Q: The target is a DUF2188 domain-containing protein from Mycoplasmatota: MSALDKKNEKKVTVWHVTPKGDVWQVKGSGALRATKIFNTQKEAIDYANELSKRNSGSVLIHRTTGEVRASINNKNKAKAK

The starting antibody Fv is: VH: EVQLVQSGAEVKKPGSSVKVSCKASGGTLDDYEFSWVRQAPGQGLEWMGGILPVLGSANYAQKFQGRVTITADESTSTAYMELSSLRSEDTAVYYCARDERPSSPRYIWGQGTLVTVSS VL: NFMLTQPHSVSESPGKTVTISCTRSSGSFDSKSVYWYQQRPGSAPTTVIYRYDERASGVPDRFSGSIDSSSNSASLTISGLKTEDEADYYCQSYDSSLNVDVFGGGTKLTVL

The two are predicted to dock like this:
């Protein structure tokens, strides 16, 4: 990771699952570029959810028209033993 | 092209329940949100609720809370709406509607299912 | 929760322009969450406008949508009116904070 990339990198706790043409992107809140692109909303949601679990964050899921429809909250969640 | 095919018309007695199915052809169910909308004779469209199948989460209009259950079966690509404690004023055409690809209109509609509630 | 109010009916002559209003009772519109549908007798609704001003595929450019925040209303405008435009028109809005969809009461458009 370059010094410039490290300087511009922000700690991401919220991921957006948004439409892009006929595909779905997972993008950290405030990021300029998508973290990953998927052919289906399900794949994008599954990926974003795993990211949010690892980072104790959340996911905002957008409709095909762009508005937020649902969320997944993994912040401060107690884990089963 | 995705099409939504709904179950056939039903005649029900007051106090009973109805379960209407909506099968998506040509795609997976869990990719997109489904909504249920009804229309009483000579009346407007009324949103009942919707479901995002990948999460299994459903939301309902306040008017129908406690009487409506919306579910989805990913293995058969079918969404369901069950309305209980039926009354004569529940006589309506029941539509399912689904999102489509982001470059297409969200609102692909099923053909509608007439439910008649009469004694 | 909120209501969307539309005029019960509107009428206009072929070639003219008509505007159908949709007023939200409380709270502001989220512009991404404003939709317009056309329904002909005996048919399921079809989408005309999404995101308040974007036409669905196959919808003529004489159909347009707008929002006026000062009156808290959305509008569907049909210019160059044709007899085939005669139908019922519904607005719809989704509120992501309330997690509800609401339809307007519908407007019957007559073209004479």
């Amino acid at each position: 990771m370059s010094a410039l990339d490290k300087k511009n990198e922000k700690k991401v706790t919220v991921w957006h699952v948004t439409p892009k043409g006929d595909v779905w992107q997972v993008k950290g809140s405030g990021a300029l570029r998508a973290t990953k692109i998927f052919n289906t909303q399900k794949e994008a949601i599954d990926y974003a959810n795993e990211l949010s679990k690892r980072n104790s964050g959340s996911v905002l899921i957008h409709r095909t028209t762009g508005e937020v429809r649902a969320s997944i909250n993994n912040k401060n969640k107690a884990k089963a033993k | 092209e995705v099409q939504l095919v709904q179950s056939g018309a039903e005649v029900k007695k007051p106090g009973s329940s109805v379960k209407v199915s909506c099968k998506a052809s040509g795609g997976t169910l869990d990719d997109y949100e489904f909504s249920w909308v009804r229309q009483a004779p000579g009346q407007g469209l009324e949103w009942m609720g919707g479901i995002l199948p990948v999460l299994g989460s459903a939301n309902y209009a306040q008017k129908f809370q406690g009487r409506v259950t919306i579910t989805a079966d990913e293995s058969t690509s079918t969404a369901y709406m069950e309305l209980s404690s039926l009354r004569s004023e529940d006589t309506a055409v029941y539509y399912c509607a689904r999102d489509e690809r982001p470059s297409s209109p969200r609102y692909i509609w099923g053909q509608g299912t007439l439910v008649t509630v009469s004694s | 929760n909120f209501m969307l109010t539309q005029p019960h009916s509107v009428s206009e002559s072929p070639g003219k322009t008509v505007t159908i209003s949709c007023t939200r009772s409380s709270g502001s519109f989220d512009s991404k969450s404003v939709y317009w549908y056309q329904q002909r007798p005996g048919s399921a609704p079809t989408t005309v406008i999404y995101r308040y001003d974007e036409r669905a595929s196959g919808v003529p450019d004489r159909f347009s949508g707008s929002i006026d925040s000062s009156s808290n209303s959305a509008s569907l405008t049909i210019s160059g009116l044709k007899t085939e435009d005669e139908a019922d028109y519904y607005c719809q809005s989704y509120d992501s904070s309330l997690n509800v969809d609401v339809f307007g009461g519908g407007t019957k458009l007559t073209v004479l």

A: All structures and binding effects here are predictions, and experiments might show something different.

Q: Numbering each chain sequentially, what does VH Ile51 to Trp do?

A: Ile51 only grazes the target's Arg69. The mutant scores level with the start, which remains the incumbent. Trp finds no lasting partner, while VH Pro105 gains contact with target Thr64 and Thr65, and VL Tyr94 loses its packing against target Arg63.

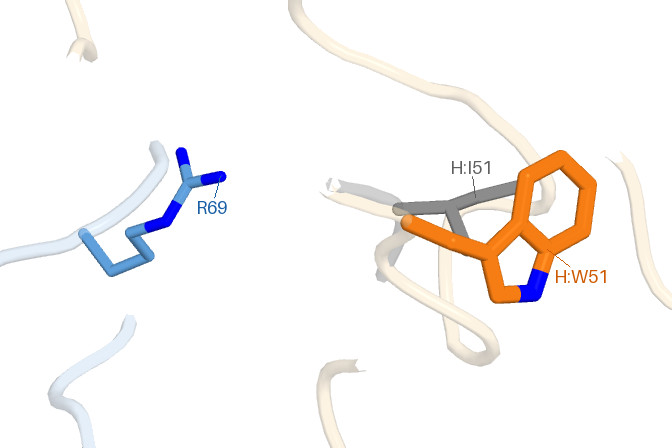
VH Ile51 to Trp beside Arg69, with the old side chain gray, the new one orange and the target blue. Dashes in these pictures mark polar contacts in a single prediction; some don't hold up in repeat predictions, and the text doesn't count them.

Q: What about VH Glu100 to Arg?

A: This CDR-H3 glutamate brushes target Thr64. The mutation is favored by the calculation and carried forward. Arg touches Thr64 just as lightly, but VH Asp30, VH Tyr32 and VL Lys32 now meet target Thr40, Trp24 and Glu67, respectively, suggesting an indirect benefit.

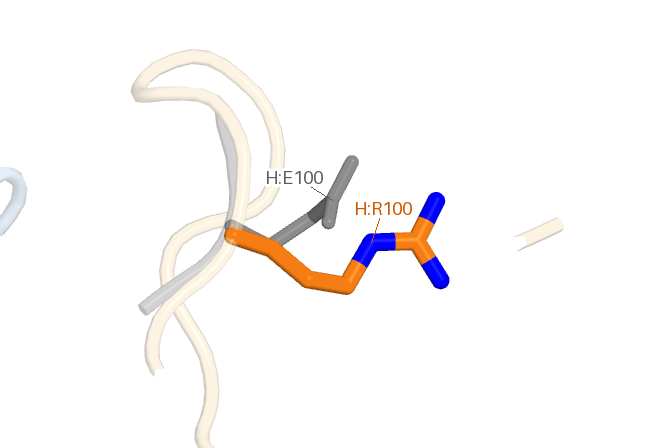
Close-up of VH Glu100 to Arg.

Q: And VH Pro102 to Gly?

A: The proline rests against target Pro19, Gly21, Asp22, Trp24 and Thr64. Gly scores far below the incumbent, with no reliable binding arrangement. The ring probably supplies both contact surface and loop rigidity.

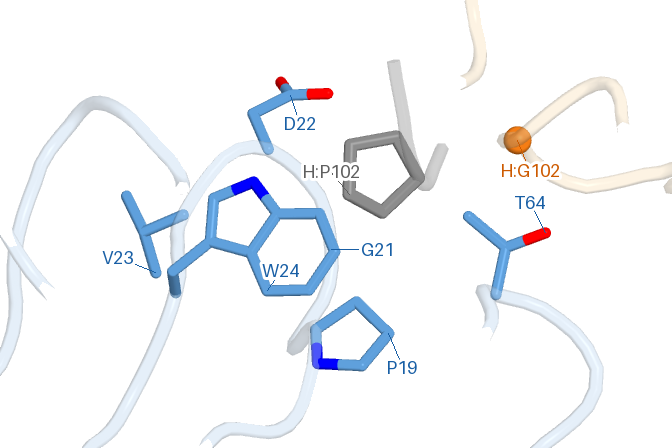
VH Pro102 to Gly, with target Pro19, Gly21, Asp22, Trp24 and Thr64.

Q: How does VH Pro105 to Leu fare?

A: Pro105 lies against target Thr64 and Thr65. Leu is predicted to impair binding severely, and the antibody cannot be placed with confidence. A bulkier side chain on a freer backbone may distort CDR-H3.

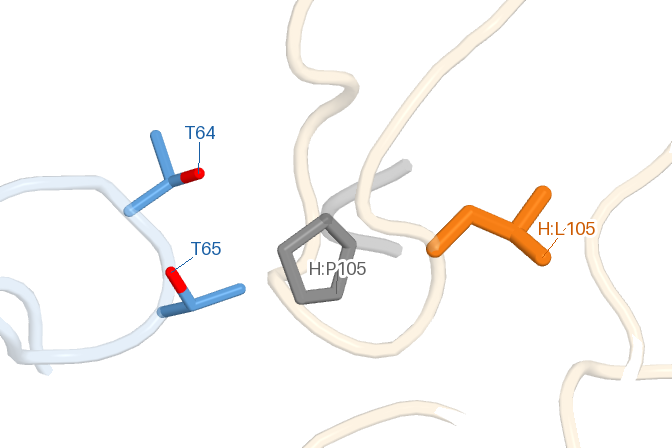
VH Pro105 to Leu, with target Thr64 and Thr65.

Q: What happens with VL Tyr94 to Phe?

A: This CDR-L3 tyrosine contacts target Arg63 and Arg69 and hydrogen-bonds to the latter's backbone. The mutant is expected to be a stronger binder and becomes the incumbent. Phe keeps the packing without the hydrogen bond, so perhaps the hydroxyl does not repay the cost of leaving water.

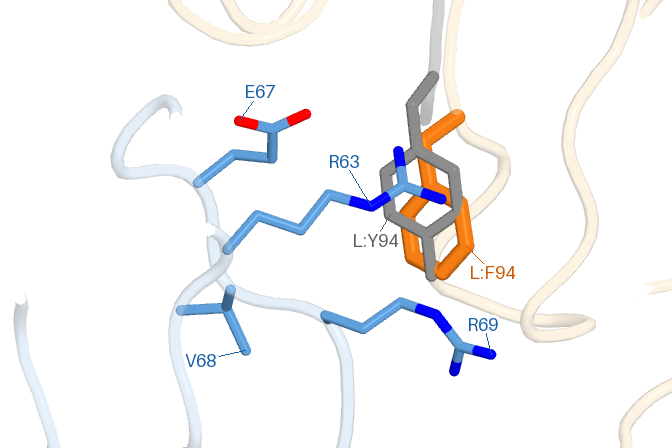
VL Tyr94 to Phe, with target Arg63, Glu67, Val68 and Arg69.

Q: And VL Lys32 to Asn?

A: Lys32, in CDR-L1, leans on target Gly66 and Glu67. Asn is inferior by the score. It keeps those contacts, and VH Arg106 and VL Ser96 gain packing against target Thr65 and Val68, respectively. Losing a positive charge near Glu67 may outweigh this.

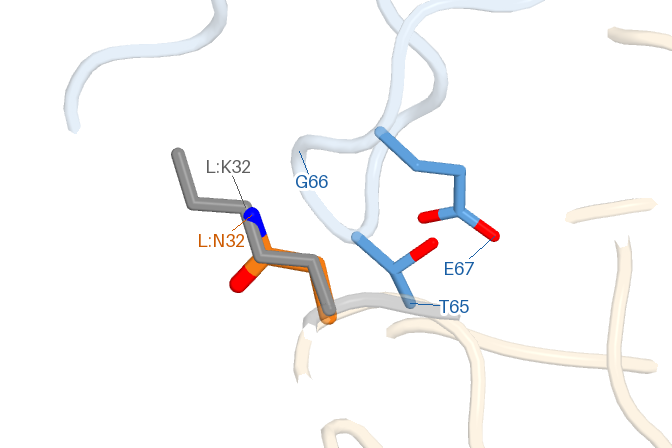
VL Lys32 to Asn, with target Thr65, Gly66 and Glu67.

Q: What does VH Ala58 to Thr change?

A: Ala58, in CDR-H2, has no persistent target contact. Thr scores above the incumbent and is kept. It only skims target Arg69, but VH Ser57 now hydrogen-bonds to that arginine and VH Asn59 packs against it. The branched side chain may position its neighbors.

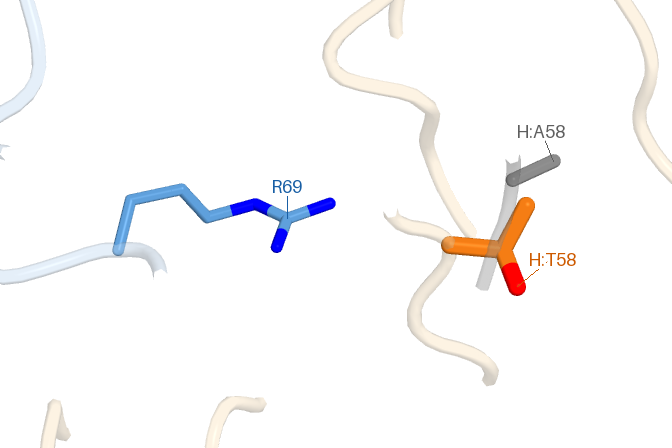
VH Ala58 to Thr, with target Arg69.

Q: How about VH Asp99 to Gln?

A: Asp99 lightly touches target Arg63 and Thr64. The calculation disfavors the mutation, although Gln packs against Arg63 and hydrogen-bonds to target Thr64 and Thr65. Meanwhile, target Arg69 loses a VH Ser57 hydrogen bond and the VH Asn59 packing, which may matter more.

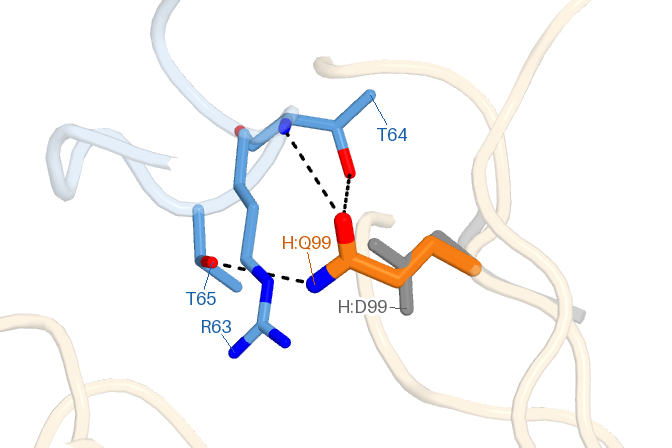
VH Asp99 to Gln, with target Arg63, Thr64 and Thr65.

Q: And VH Glu33 to Gly?

A: This CDR-H1 glutamate forms salt bridges with target Arg63 and Arg69. The mutant is expected to be a much weaker binder, and no trustworthy complex emerges. Those arginines likely need the negative charge.

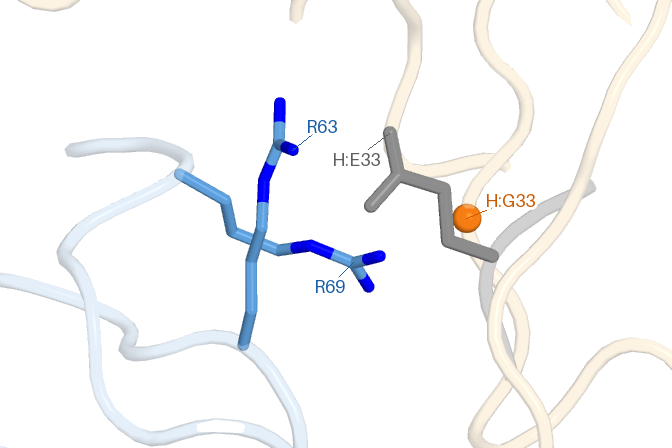
VH Glu33 to Gly, with target Arg63 and Arg69.

Q: What follows from VH Arg101 to Asp?

A: Arg101 packs against target Asp22 and forms a salt bridge with it. The mutant is far inferior by the score. Asp holds no stable contact, and VH Tyr32, Arg100 and Pro102 lose interactions with target Thr64. Repulsion from Asp22 may displace the loop.

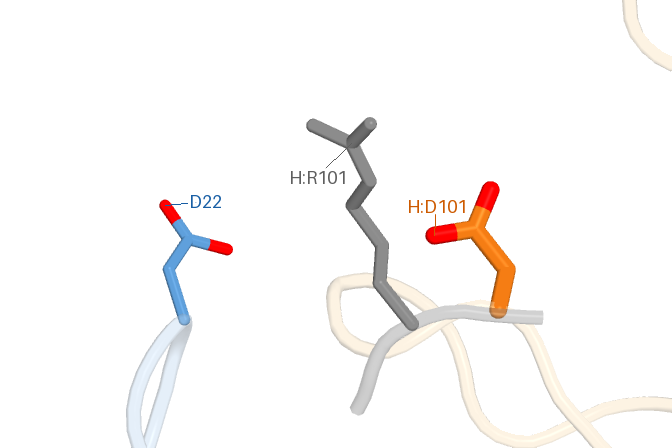
VH Arg101 to Asp, with target Asp22.

Q: What about VH Gly50 to Ala?

A: Gly50 is in marginal contact with target Arg69. Ala is predicted to impair binding. Its own contact stays marginal, but the hydrogen bonds from VH Asn59 to Arg69 and from VL Ser96 to the target's Val68 backbone disappear. The added methyl may nudge nearby residues out of position.

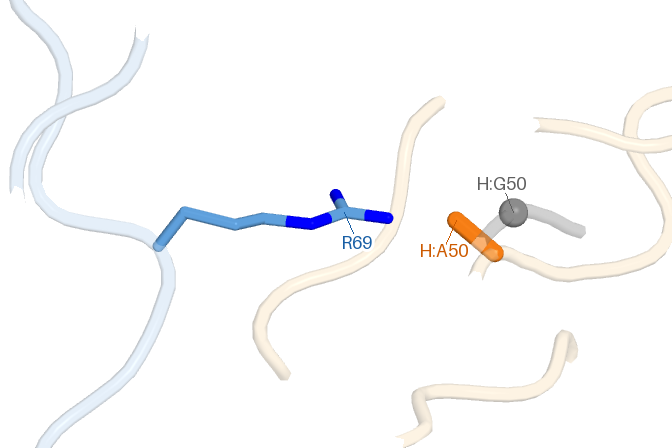
VH Gly50 to Ala, with target Arg69.

Q: And VH Arg101 to Ala?

A: The incumbent's arginine still pairs with target Asp22. Ala scores below it. The short side chain scarcely reaches target Asp22 or Thr64, and VL Ser96 loses its hold on target Val68. The missing salt bridge is the likely cost.

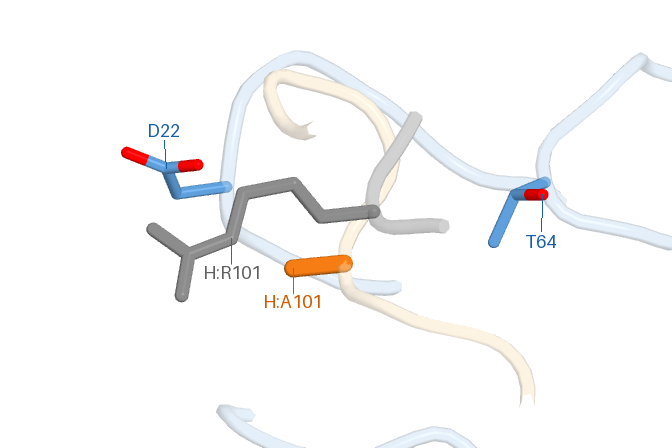
VH Arg101 to Ala, with target Asp22 and Thr64.

Q: How does VH Leu52 to Ile compare?

A: Leu52 makes glancing contact with target Gln41, Ile61, Arg69 and Ala70. Ile is strongly disfavored by the calculation. It presses against Arg69, which loses its hydrogen bonds to VH Ser57 and Asn59. Branching nearer the backbone may disrupt that network.

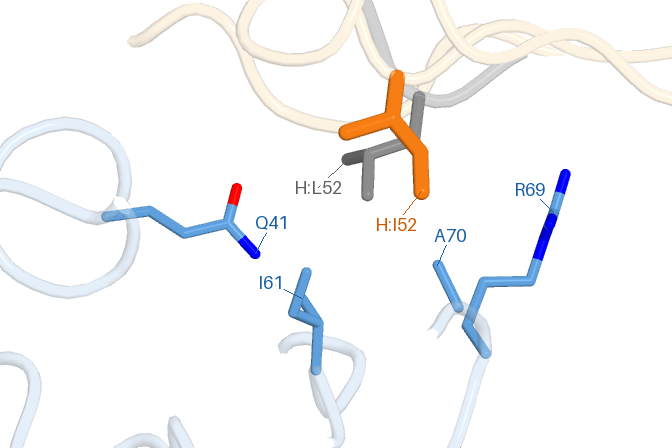
VH Leu52 to Ile, with target Gln41, Ile61, Arg69 and Ala70.

Q: What does VH Glu33 to Tyr do?

A: Glu33 bridges target Arg63 and Arg69. Tyr scores far below the incumbent and leaves the binding geometry uncertain. Since a large neutral residue fares as poorly as Gly, charge seems to be what counts.

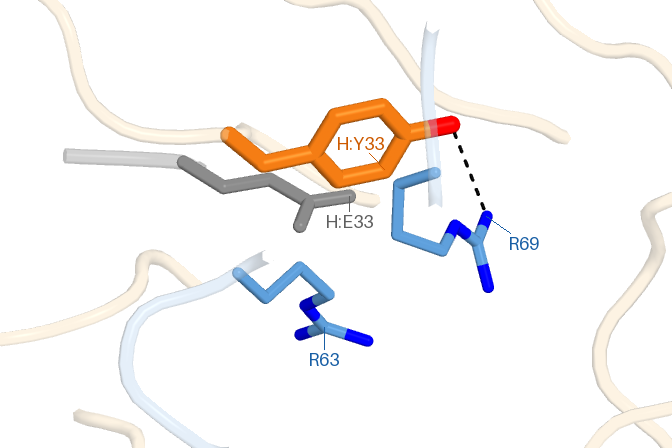
VH Glu33 to Tyr, with target Arg63 and Arg69.

Q: And VH Arg101 to Phe?

A: Arg101 supplies the salt bridge to target Asp22. Phe is predicted to impair binding greatly. Its ring settles against target Trp24 and Thr64, while VH Tyr32 and Arg100 lose their interactions with Thr64. Aromatic packing apparently cannot replace the charge pair, and may crowd the neighbors.

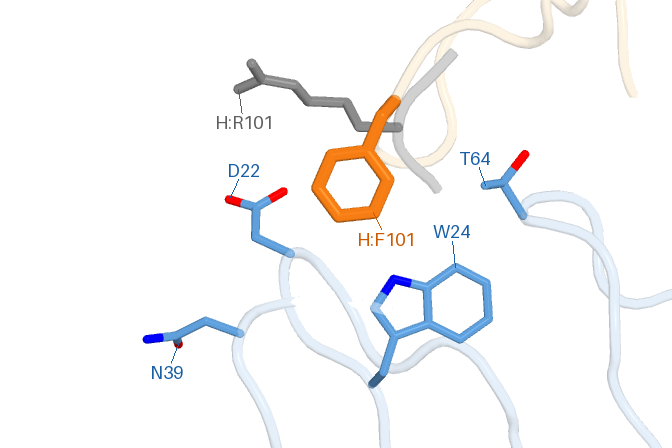
VH Arg101 to Phe, with target Asp22, Trp24, Asn39 and Thr64.

Q: Which design is best overall?

A: The one combining VH Glu100 to Arg, VL Tyr94 to Phe and VH Ala58 to Thr. It scores far above the start, with moderate confidence in its predicted interface.

Its sequence is: VH: EVQLVQSGAEVKKPGSSVKVSCKASGGTLDDYEFSWVRQAPGQGLEWMGGILPVLGSTNYAQKFQGRVTITADESTSTAYMELSSLRSEDTAVYYCARDRRPSSPRYIWGQGTLVTVSS VL: NFMLTQPHSVSESPGKTVTISCTRSSGSFDSKSVYWYQQRPGSAPTTVIYRYDERASGVPDRFSGSIDSSSNSASLTISGLKTEDEADYYCQSFDSSLNVDVFGGGTKLTVL

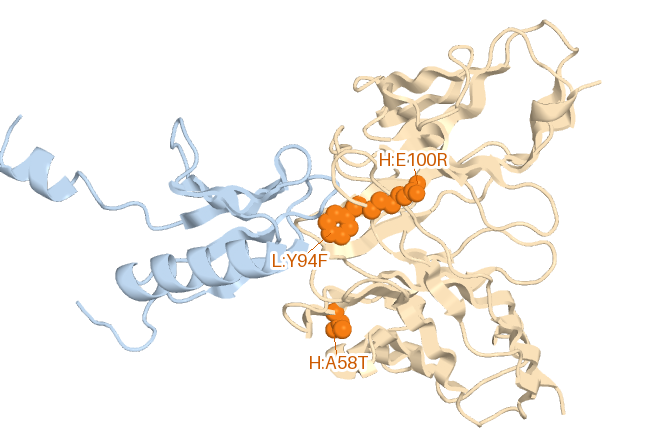
The final complex, with the target pale blue, the binder pale orange and the mutated side chains as orange spheres.

Q: What does this target want from a binder?

A: The predictions favor complementary charges: an acid at VH 33 for target Arg63 and Arg69, Arg at VH 101 for target Asp22, and Lys at VL 32 near target Glu67. They also favor prolines at VH 102 and 105 against the target's loops, and Phe at VL 94 against its arginines. Thr at VH 58 and Arg at VH 100 appear to help mainly through other residues.

They argue against removing those charge pairs or prolines, and against disturbing VH Ser57 and Asn59 around target Arg69, as Ala at VH 50, Ile at VH 52 and Gln at VH 99 all seem to do.